Designing an antibody Fv against a bacterial YcfA-like protein

A loop glutamate stands out at this site on the target, a bacterial YcfA-like protein, beside a patch of hydrophobic side chains. All structures and binding effects described here, however plausible, are predictions rather than measurements.

Target sequence: MTKIDKLIARLLAKPKDLTFDELVAIFKSFGFEVGNKGKTSGSRVEFYSEELDISFYTHKPHPSSIVKSYVIKEVIVFLKEKELL

Starting binder: VH: DVQLQESGPSLVKPSQTLSLTCSVTGDSLTSKIWSWIRKFPGNRLEYMGYVYGEVVRYYNPSLKSRISITRDTSKNQYYLDLNSVTTEDTATYYCANGKPGYWGQGTLVTVSA VL: DIVLTQSPATLSVTPGNSVSLSCRASQSVSNKLHWYQQKSHESPRLLIKYASTLESGIPSRFRGRGRGTRFRLSINSVETEDFGMYFCQQTFSRPWTFGGGTKLEIK

In silico complex, binder last:
């Protein structure tokens, strides 16, 4: 198993300690780019695939770097609905 | 501009594995769909599958477990392996980039005893 | 699988006249329908993407229309370089599929 395969397996286990950097790495492995929506929002994040013309929107976790459980569930649903999982 | 070039054998015996290479210049293999498509005698086109990003693979169910598409980013190449070929796999094979997009020139592969 | 039915199978035309080619999908593909031209001994060339968007470098005599299940490719004032095969492709639902083609030939 590759490093990214282990990370995806970790995501699917719905962990309580997934970091935002790990989430970014997961989305990049599925061909997404990461960016901010508008310069003044600060914490708003878009994961965008130009090739597939789809986006997932979320916010950076704050003050910790840990992604909240409901976001992990939403990510899993999104990836399955887009047939990427 | 992106250029795609297919290479590999033009003749394969039944039951063997057909292996083809697509060499890509002018772009990297990241962030785009990189496909294999074949054209049978009689002008029927079949979309075989693709790689996308680091982890996304798609294979046409009609090819089941016979197909594998892999890549080597250090060589800027991606590959088709089609196992257990029969004469019905005789076709011109194209690599292609995009959804929709650009195609290579194609390579005829004949499966014959 | 979504089946794309192209008609007519062959279309004979005198250069200078206009033609229209049909592609019908077995179920809705929204606007995810694309048109390719393939001349003898050449690779397919993208003409129209997303039903109606002309690809860069394609002459404006080509026009695509349609949405859902019915699509048409029009060529105004056919030129001798336009003869060959035309295929539609859907990318709405995997497996992505192609139509059987329309051969455009000189009358």
């Amino acid at each position: 198993m590759t490093k990214i395969d282990k990370l995806i397996a970790r995501l699917l286990a719905k962990p309580k300690d997934l970091t935002f950097d790990e989430l970014v790495a997961i989305f990049k492995s599925f061909g997404f780019e990461v960016g901010n929506k508008g310069k003044t929002s600060g914490s708003r994040v878009e994961f965008y695939s130009e090739e597939l013309d789809i986006s997932f929107y979320t916010h950076k976790p704050h003050p910790s770097s840990i992604v909240k459980s409901y976001v992990i569930k939403e990510v899993i649903v999104f990836l399955k609905e887009k047939e990427l999982l | 501009d992106v250029q795609l070039q297919e290479s590999g054998p033009s003749l394969v015996k039944p039951s063997q594995t057909l292996s083809l290479t697509c060499s890509v210049t002018g772009d990297s293999l990241t962030s785009k769909i990189w496909s294999w498509i074949r054209k049978f005698p009689g002008n029927r086109l079949e979309y075989m599958g693709y790689v996308y990003g680091e982890v996304v693979r798609y294979y046409n169910p009609s090819l089941k477990s016979r197909i594998s598409i892999t890549r080597d980013t250090s060589k800027n190449q991606y590959y088709l392996d089609l196992n257990s070929v029969t004469t019905e796999d005789t076709a011109t094979y194209y690599c292609a980039n995009g959804k929709p997009g650009y195609w290579g020139q194609g390579t005829l592969v004949t499966v014959s005893a | 699988d979504i089946v794309l039915t192209q008609s007519p199978a062959t279309l004979s035309v005198t250069p200078g006249n206009s033609v229209s080619l049909s592609c019908r999908a077995s179920q809705s593909v929204s606007n995810k329908l694309h048109w390719y031209q393939q001349k003898s001994h050449e690779s397919p060339r993208l003409l129209i993407k997303y039903a109606s968007t002309l690809e860069s470098g394609i002459p404006s005599r080509f026009r695509g229309r349609g949405r859902g299940t019915r699509f048409r490719l029009s060529i105004n004032s056919v030129e001798t370089e336009d003869f060959g095969m035309y295929f539609c492709q859907q990318t709405f639902s995997r497996p992505w599929t192609f139509g059987g083609g329309t051969k455009l030939e000189i009358k």

HC and LC mark the binder's heavy and light chains, each numbered sequentially. Initially, HC Lys32, Ile33 and Tyr52 surround that glutamate, target Glu51, while HC Val55 and Val56 cover the hydrophobic patch. Each variant is made from, and compared with, the best design so far.

Problem: HC Tyr52 hydrogen-bonds to target Gly31 and Ser49, HC Glu54 lies against target Ile4 and Ser29, and HC Gly98 grazes target Glu51. State whether HC p.Tyr52Asn/p.Glu54Arg/p.Gly98Ser is favourable or unfavourable for binding.

Solution: Strongly unfavourable, by prediction. No reliable pose emerges. Losing the tyrosine ring may matter, though the mutations cannot be separated.

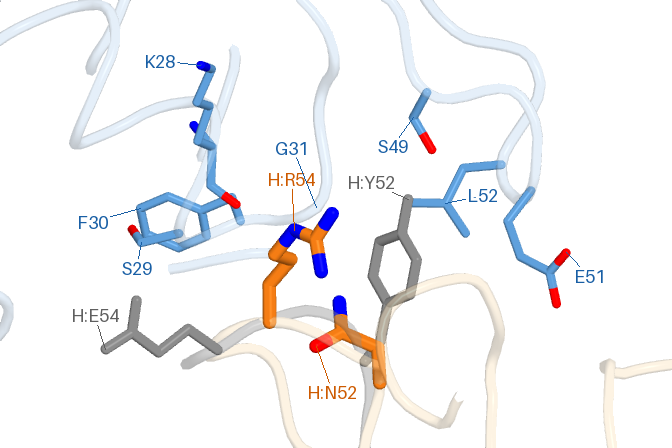
HC p.Tyr52Asn/p.Glu54Arg is overlaid on the earlier pose, with old side chains gray, new ones orange, and target residues, including Ser29 and Glu51, blue. Throughout, dashed lines are the polar contacts of just the one model drawn; only those that persist from model to model count as bonds in the text.

Problem: LC Phe92 and Ser93 lack steady contacts, while LC Arg94 salt-bridges target Glu83. With LC p.Phe92Leu/p.Ser93Arg/p.Arg94Asn, would the complex be more or less stable?

Solution: More stable, as modelled, and this variant is carried forward. LC Asn94 hydrogen-bonds to target Glu83, LC Arg93 brushes target Glu81 and Glu83, and LC Leu92 stays uninvolved. HC Glu54 loses its packing with target Ile4. The relocated positive charge may suit this acidic edge.

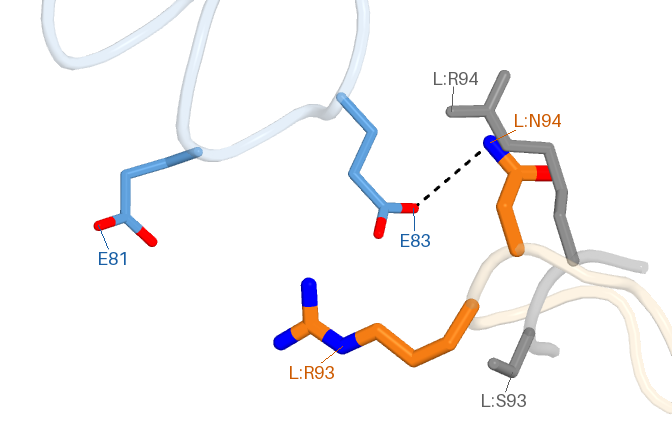
LC p.Ser93Arg/p.Arg94Asn appears with target Glu81 and Glu83.

Problem: HC Ser31 grazes target Glu51, and LC Arg93 skims target Glu81 and Glu83. Can HC p.Ser31Arg/LC p.Arg93His out-bind the best design so far?

Solution: No, it is predicted to fall far short. Its placement is uncertain, but losing positive charge beside the glutamates could contribute.

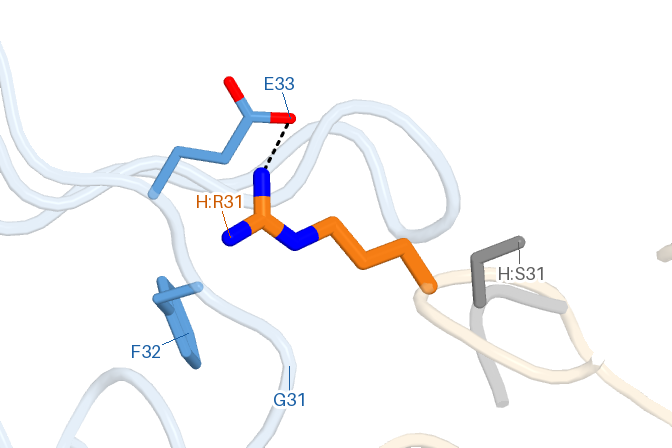
HC p.Ser31Arg appears with target Gly31, Phe32 and Glu33.

Problem: HC Ser31 lightly touches target Glu51, and LC Asn94 hydrogen-bonds to target Glu83. Say whether HC p.Ser31Gln/LC p.Asn94Arg raises binding.

Solution: It doesn't; it lowers predicted binding. HC Gln31 only brushes target Gly31, Glu33 and Glu51. LC Arg94 regains its salt bridge, but the bond from the binder's backbone to target Glu83 disappears, hinting that geometry matters more than charge here.

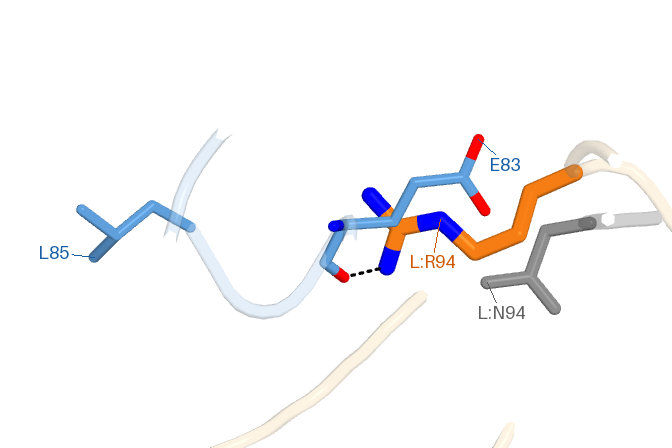
LC p.Asn94Arg is shown with target Glu83 and Leu85.

Problem: HC Val55 nestles against target Ile8, Ser29 and Phe30, HC Lys99 grazes target Glu51 and Leu52, and LC Arg93 skims the acidic edge. Would HC p.Val55Gly/HC p.Lys99Arg/LC p.Arg93His likely compromise the binder's hold?

Solution: Yes, severely, in the prediction. No dependable pose results. Glycine would remove hydrophobic packing, although LC His93, shared with an earlier loss, is also suspect.

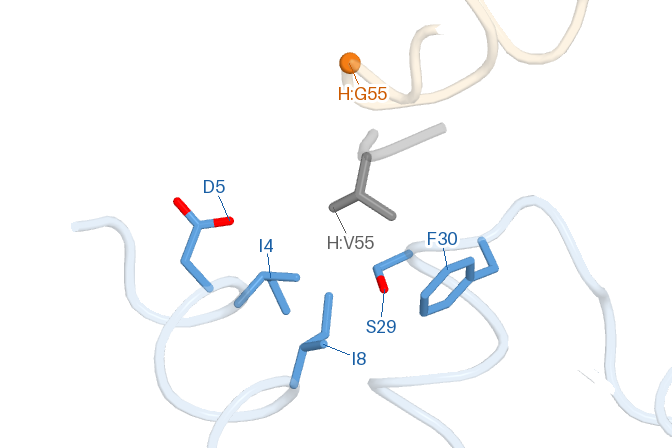
HC p.Val55Gly is overlaid on the earlier pose beside target Ile8, Ser29 and Phe30.

Problem: Neither HC Asn97 nor LC Ser30 steadily contacts the target. Is HC p.Asn97Leu/LC p.Ser30Asp a gain-of-affinity change?

Solution: Yes, predicted affinity improves, and both mutations are kept. Neither new residue makes steady contact, but target Glu51 gains a salt bridge from HC Lys32 and a hydrogen bond from the HC Lys99 backbone. The loops may settle differently.

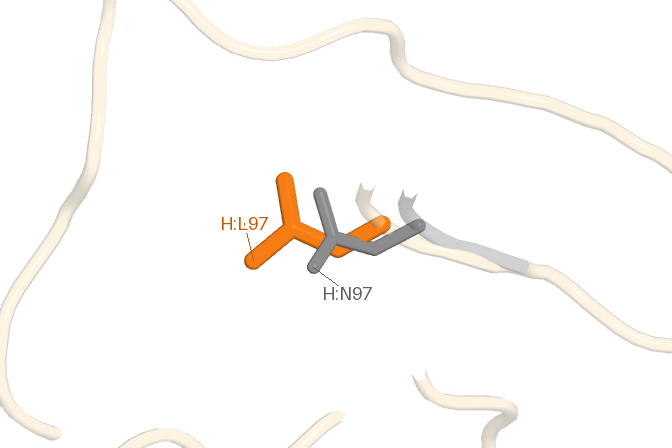
HC p.Asn97Leu is shown with no target residue nearby.

Problem: HC Tyr52 rests on target Gly31, Glu51 and Leu52, while the HC Lys99 and LC Asn94 backbones bond to target Glu51 and Glu83, respectively. Is HC p.Tyr52His/HC p.Lys99His/LC p.Asn94Arg favourable or unfavourable for binding?

Solution: Very unfavourable, as computed. The pose is unresolved; perhaps histidine is too short to reproduce tyrosine's hydrogen bonds.

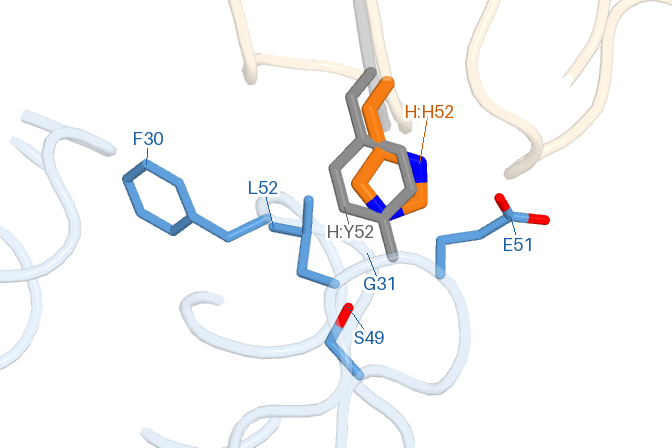
HC p.Tyr52His appears with target Gly31, Ser49 and Glu51.

Problem: HC Gly98 just reaches target Glu51, and LC Asn94 sits against target Glu83. Would HC p.Gly98Ile/LC p.Asn94Tyr make the complex more or less stable?

Solution: Much less stable, by prediction. No trustworthy contacts emerge, but added bulk at either position might crowd the interface.

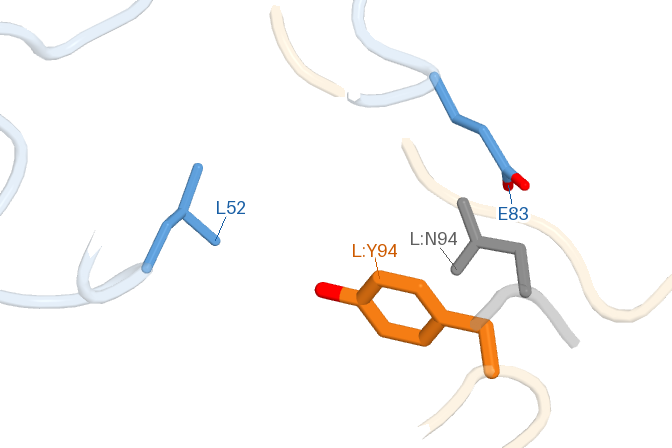
LC p.Asn94Tyr appears with target Leu52 and Glu83.

Problem: HC Tyr52 bonds to target Gly31 and Ser49, HC Val56 covers target Phe30 and Leu84, and LC Asn94 meets target Glu83. Can HC p.Tyr52Phe/HC p.Val56Pro/LC p.Asn94Tyr out-bind the best design so far?

Solution: No, its modelled binding falls far short, with no settled pose. Phenylalanine lacks the hydroxyl and proline restricts the backbone; either could contribute.

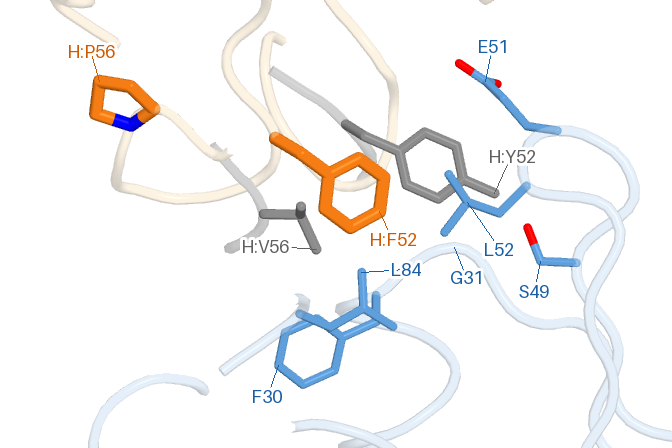
HC p.Tyr52Phe/p.Val56Pro is shown with target Phe30, Ser49 and Leu84.

Problem: HC Tyr52 lies against target Glu51 and Leu52, and HC Gly53 brushes target Ser29 and Gly31. Say whether HC p.Tyr52Met/p.Gly53Pro raises binding.

Solution: It doesn't; predicted binding drops sharply. The binder cannot be placed reliably, plausibly because methionine lacks tyrosine's ring and hydroxyl, or because proline distorts the loop.

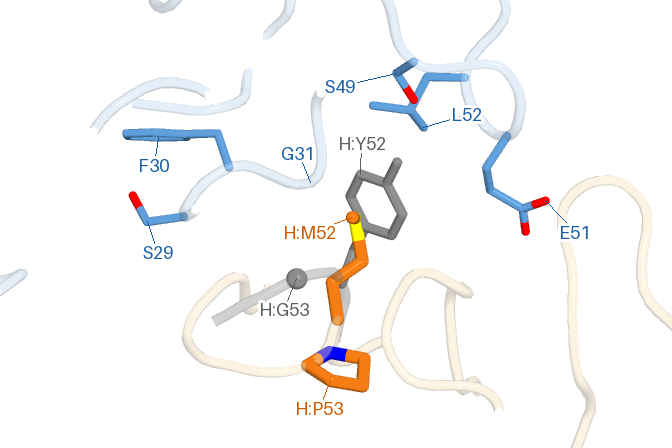
HC p.Tyr52Met/p.Gly53Pro is overlaid on the earlier pose beside target Ser29, Gly31 and Ser49.

Problem: HC Ser31 grazes target Glu51, while HC Ile33 presses against target Glu51 and Leu52. Would HC p.Ser31His/p.Ile33Leu likely compromise the hold?

Solution: Yes, the expected hold is far weaker. Without a credible pose, contacts cannot explain why.

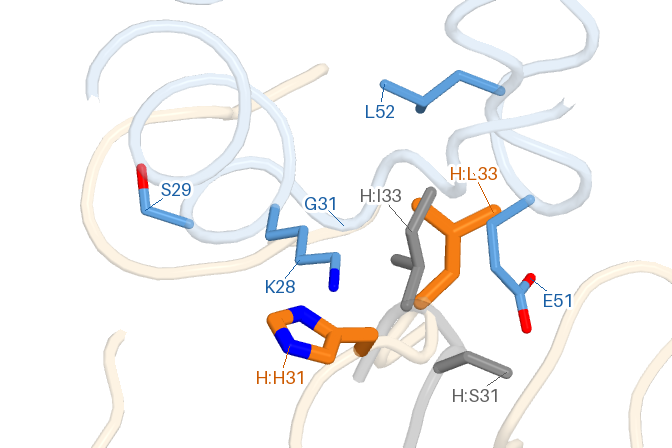
HC p.Ser31His/p.Ile33Leu appears with target Gly31, Glu51 and Leu52.

Problem: HC Ile33 and Lys99 both bond to target Glu51 through their backbones. Is HC p.Ile33Val/p.Lys99Leu a gain-of-affinity change?

Solution: No, predicted affinity is about unchanged, and neither mutation is kept. HC Val33 retains its bond but loses packing with target Leu52, and HC Leu99 merely brushes target Glu51. LC Tyr50 may compensate, now bonding to the target Glu51 backbone and touching target Asp53.

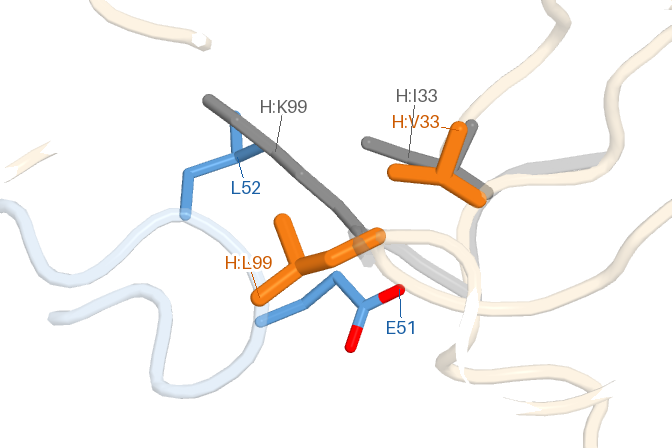
HC p.Ile33Val/p.Lys99Leu is shown with target Glu51 and Leu52.

Problem: HC Ile33 and Tyr52 both contact target Glu51 and Leu52. State whether HC p.Ile33Tyr/p.Tyr52Glu is favourable or unfavourable for binding.

Solution: Highly unfavourable, as modelled. No convincing pose forms, and the new glutamate may repel target Glu51.

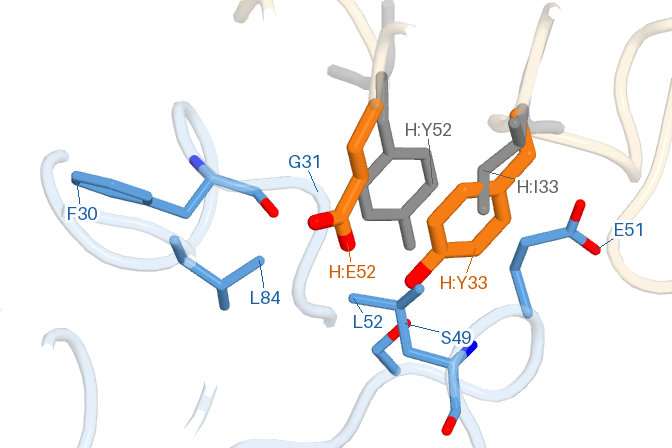
HC p.Ile33Tyr/p.Tyr52Glu is overlaid on the earlier pose beside target Glu51 and Leu52.

Problem: HC Ile33, Tyr52 and Lys99 all engage target Glu51. With HC p.Ile33Phe/p.Tyr52Phe/p.Lys99Leu, would the complex be more or less stable?

Solution: Far less stable, as computed. Both phenylalanines still pack against the target, and LC Tyr50 again reaches target Glu51 and Asp53, but the mutated positions lose their hydrogen bonds. Since HC Leu99 also appears in the neutral variant, the phenylalanines are the likelier cause.

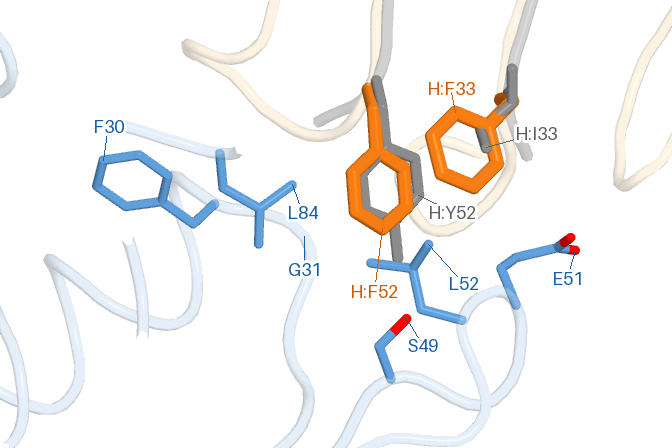
HC p.Ile33Phe/p.Tyr52Phe appears with target Phe30, Glu51 and Leu52.

Problem: HC Trp34 has no lasting target contact. Can HC p.Trp34Ser out-bind the best design so far?

Solution: Yes, it is predicted to, and the mutation is kept. Serine makes no steady contact either, so contacts do not explain the gain.

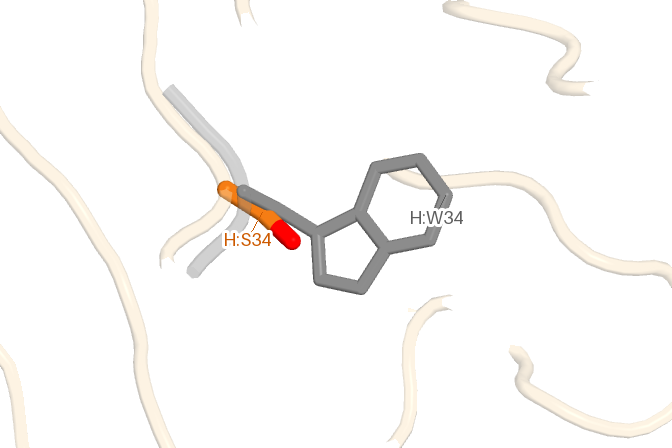
HC p.Trp34Ser is shown with no target residue nearby.

Problem: HC Ser31 grazes target Glu51, HC Val56 covers target Phe30 and Leu84, and LC Arg93 now bonds to the target Glu81 backbone. Say whether HC p.Ser31Ala/HC p.Val56Gln/LC p.Arg93Tyr raises binding.

Solution: It doesn't; it greatly lowers predicted binding, leaving the pose uncertain. Polar glutamine may suit the hydrophobic patch poorly, and losing arginine could add to the cost.

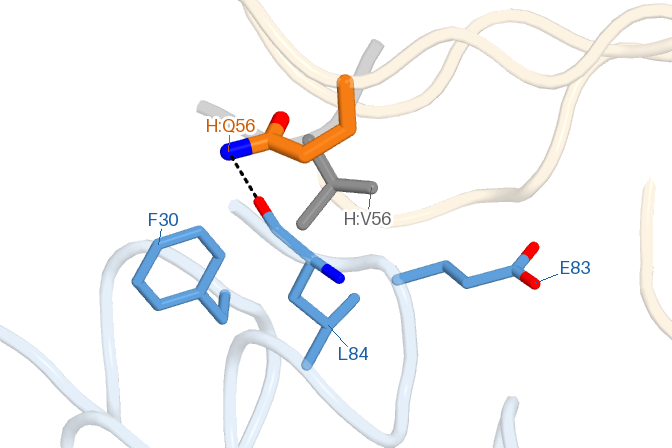
HC p.Val56Gln appears with target Phe30, Glu83 and Leu84.

The best design overall combines HC p.Trp34Ser/p.Asn97Leu with LC p.Ser30Asp/p.Phe92Leu/p.Ser93Arg/p.Arg94Asn. It is predicted to bind far better than the start, with moderate confidence in its interface.

Final binder: VH: DVQLQESGPSLVKPSQTLSLTCSVTGDSLTSKISSWIRKFPGNRLEYMGYVYGEVVRYYNPSLKSRISITRDTSKNQYYLDLNSVTTEDTATYYCALGKPGYWGQGTLVTVSA VL: DIVLTQSPATLSVTPGNSVSLSCRASQSVDNKLHWYQQKSHESPRLLIKYASTLESGIPSRFRGRGRGTRFRLSINSVETEDFGMYFCQQTLRNPWTFGGGTKLEIK

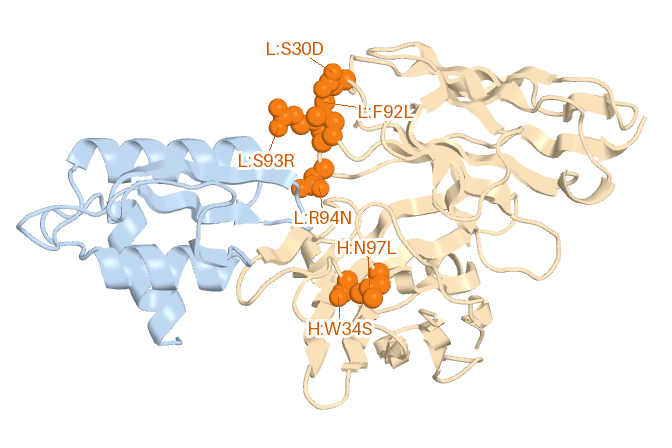
The final complex shows the target pale blue, the binder pale orange and the mutated side chains as orange spheres.

The predictions favour surrounding target Glu51 with a positive side chain at HC 32, a beta-branched one at HC 33, and backbone hydrogen bonds from HC 33 and 99, though the latter seems replaceable. They favour tyrosine at HC 52 for packing and for bonds to target Gly31 and Ser49. Compact hydrophobic residues suit HC 55 and 56 over target Phe30, while the HC 54 and 55 backbones pair with target Ser29. LC Arg93 and Asn94 suit target Glu81 and Glu83, and positions outside the interface can also help.

Because the setbacks all involve combined mutations, individual blame is tentative. Still, the predictions argue against replacing HC Tyr52 or Ser31, putting aromatic rings at HC 33, adding proline to the HC 52–56 loop or removing its valines, and giving up LC Arg93 or Asn94.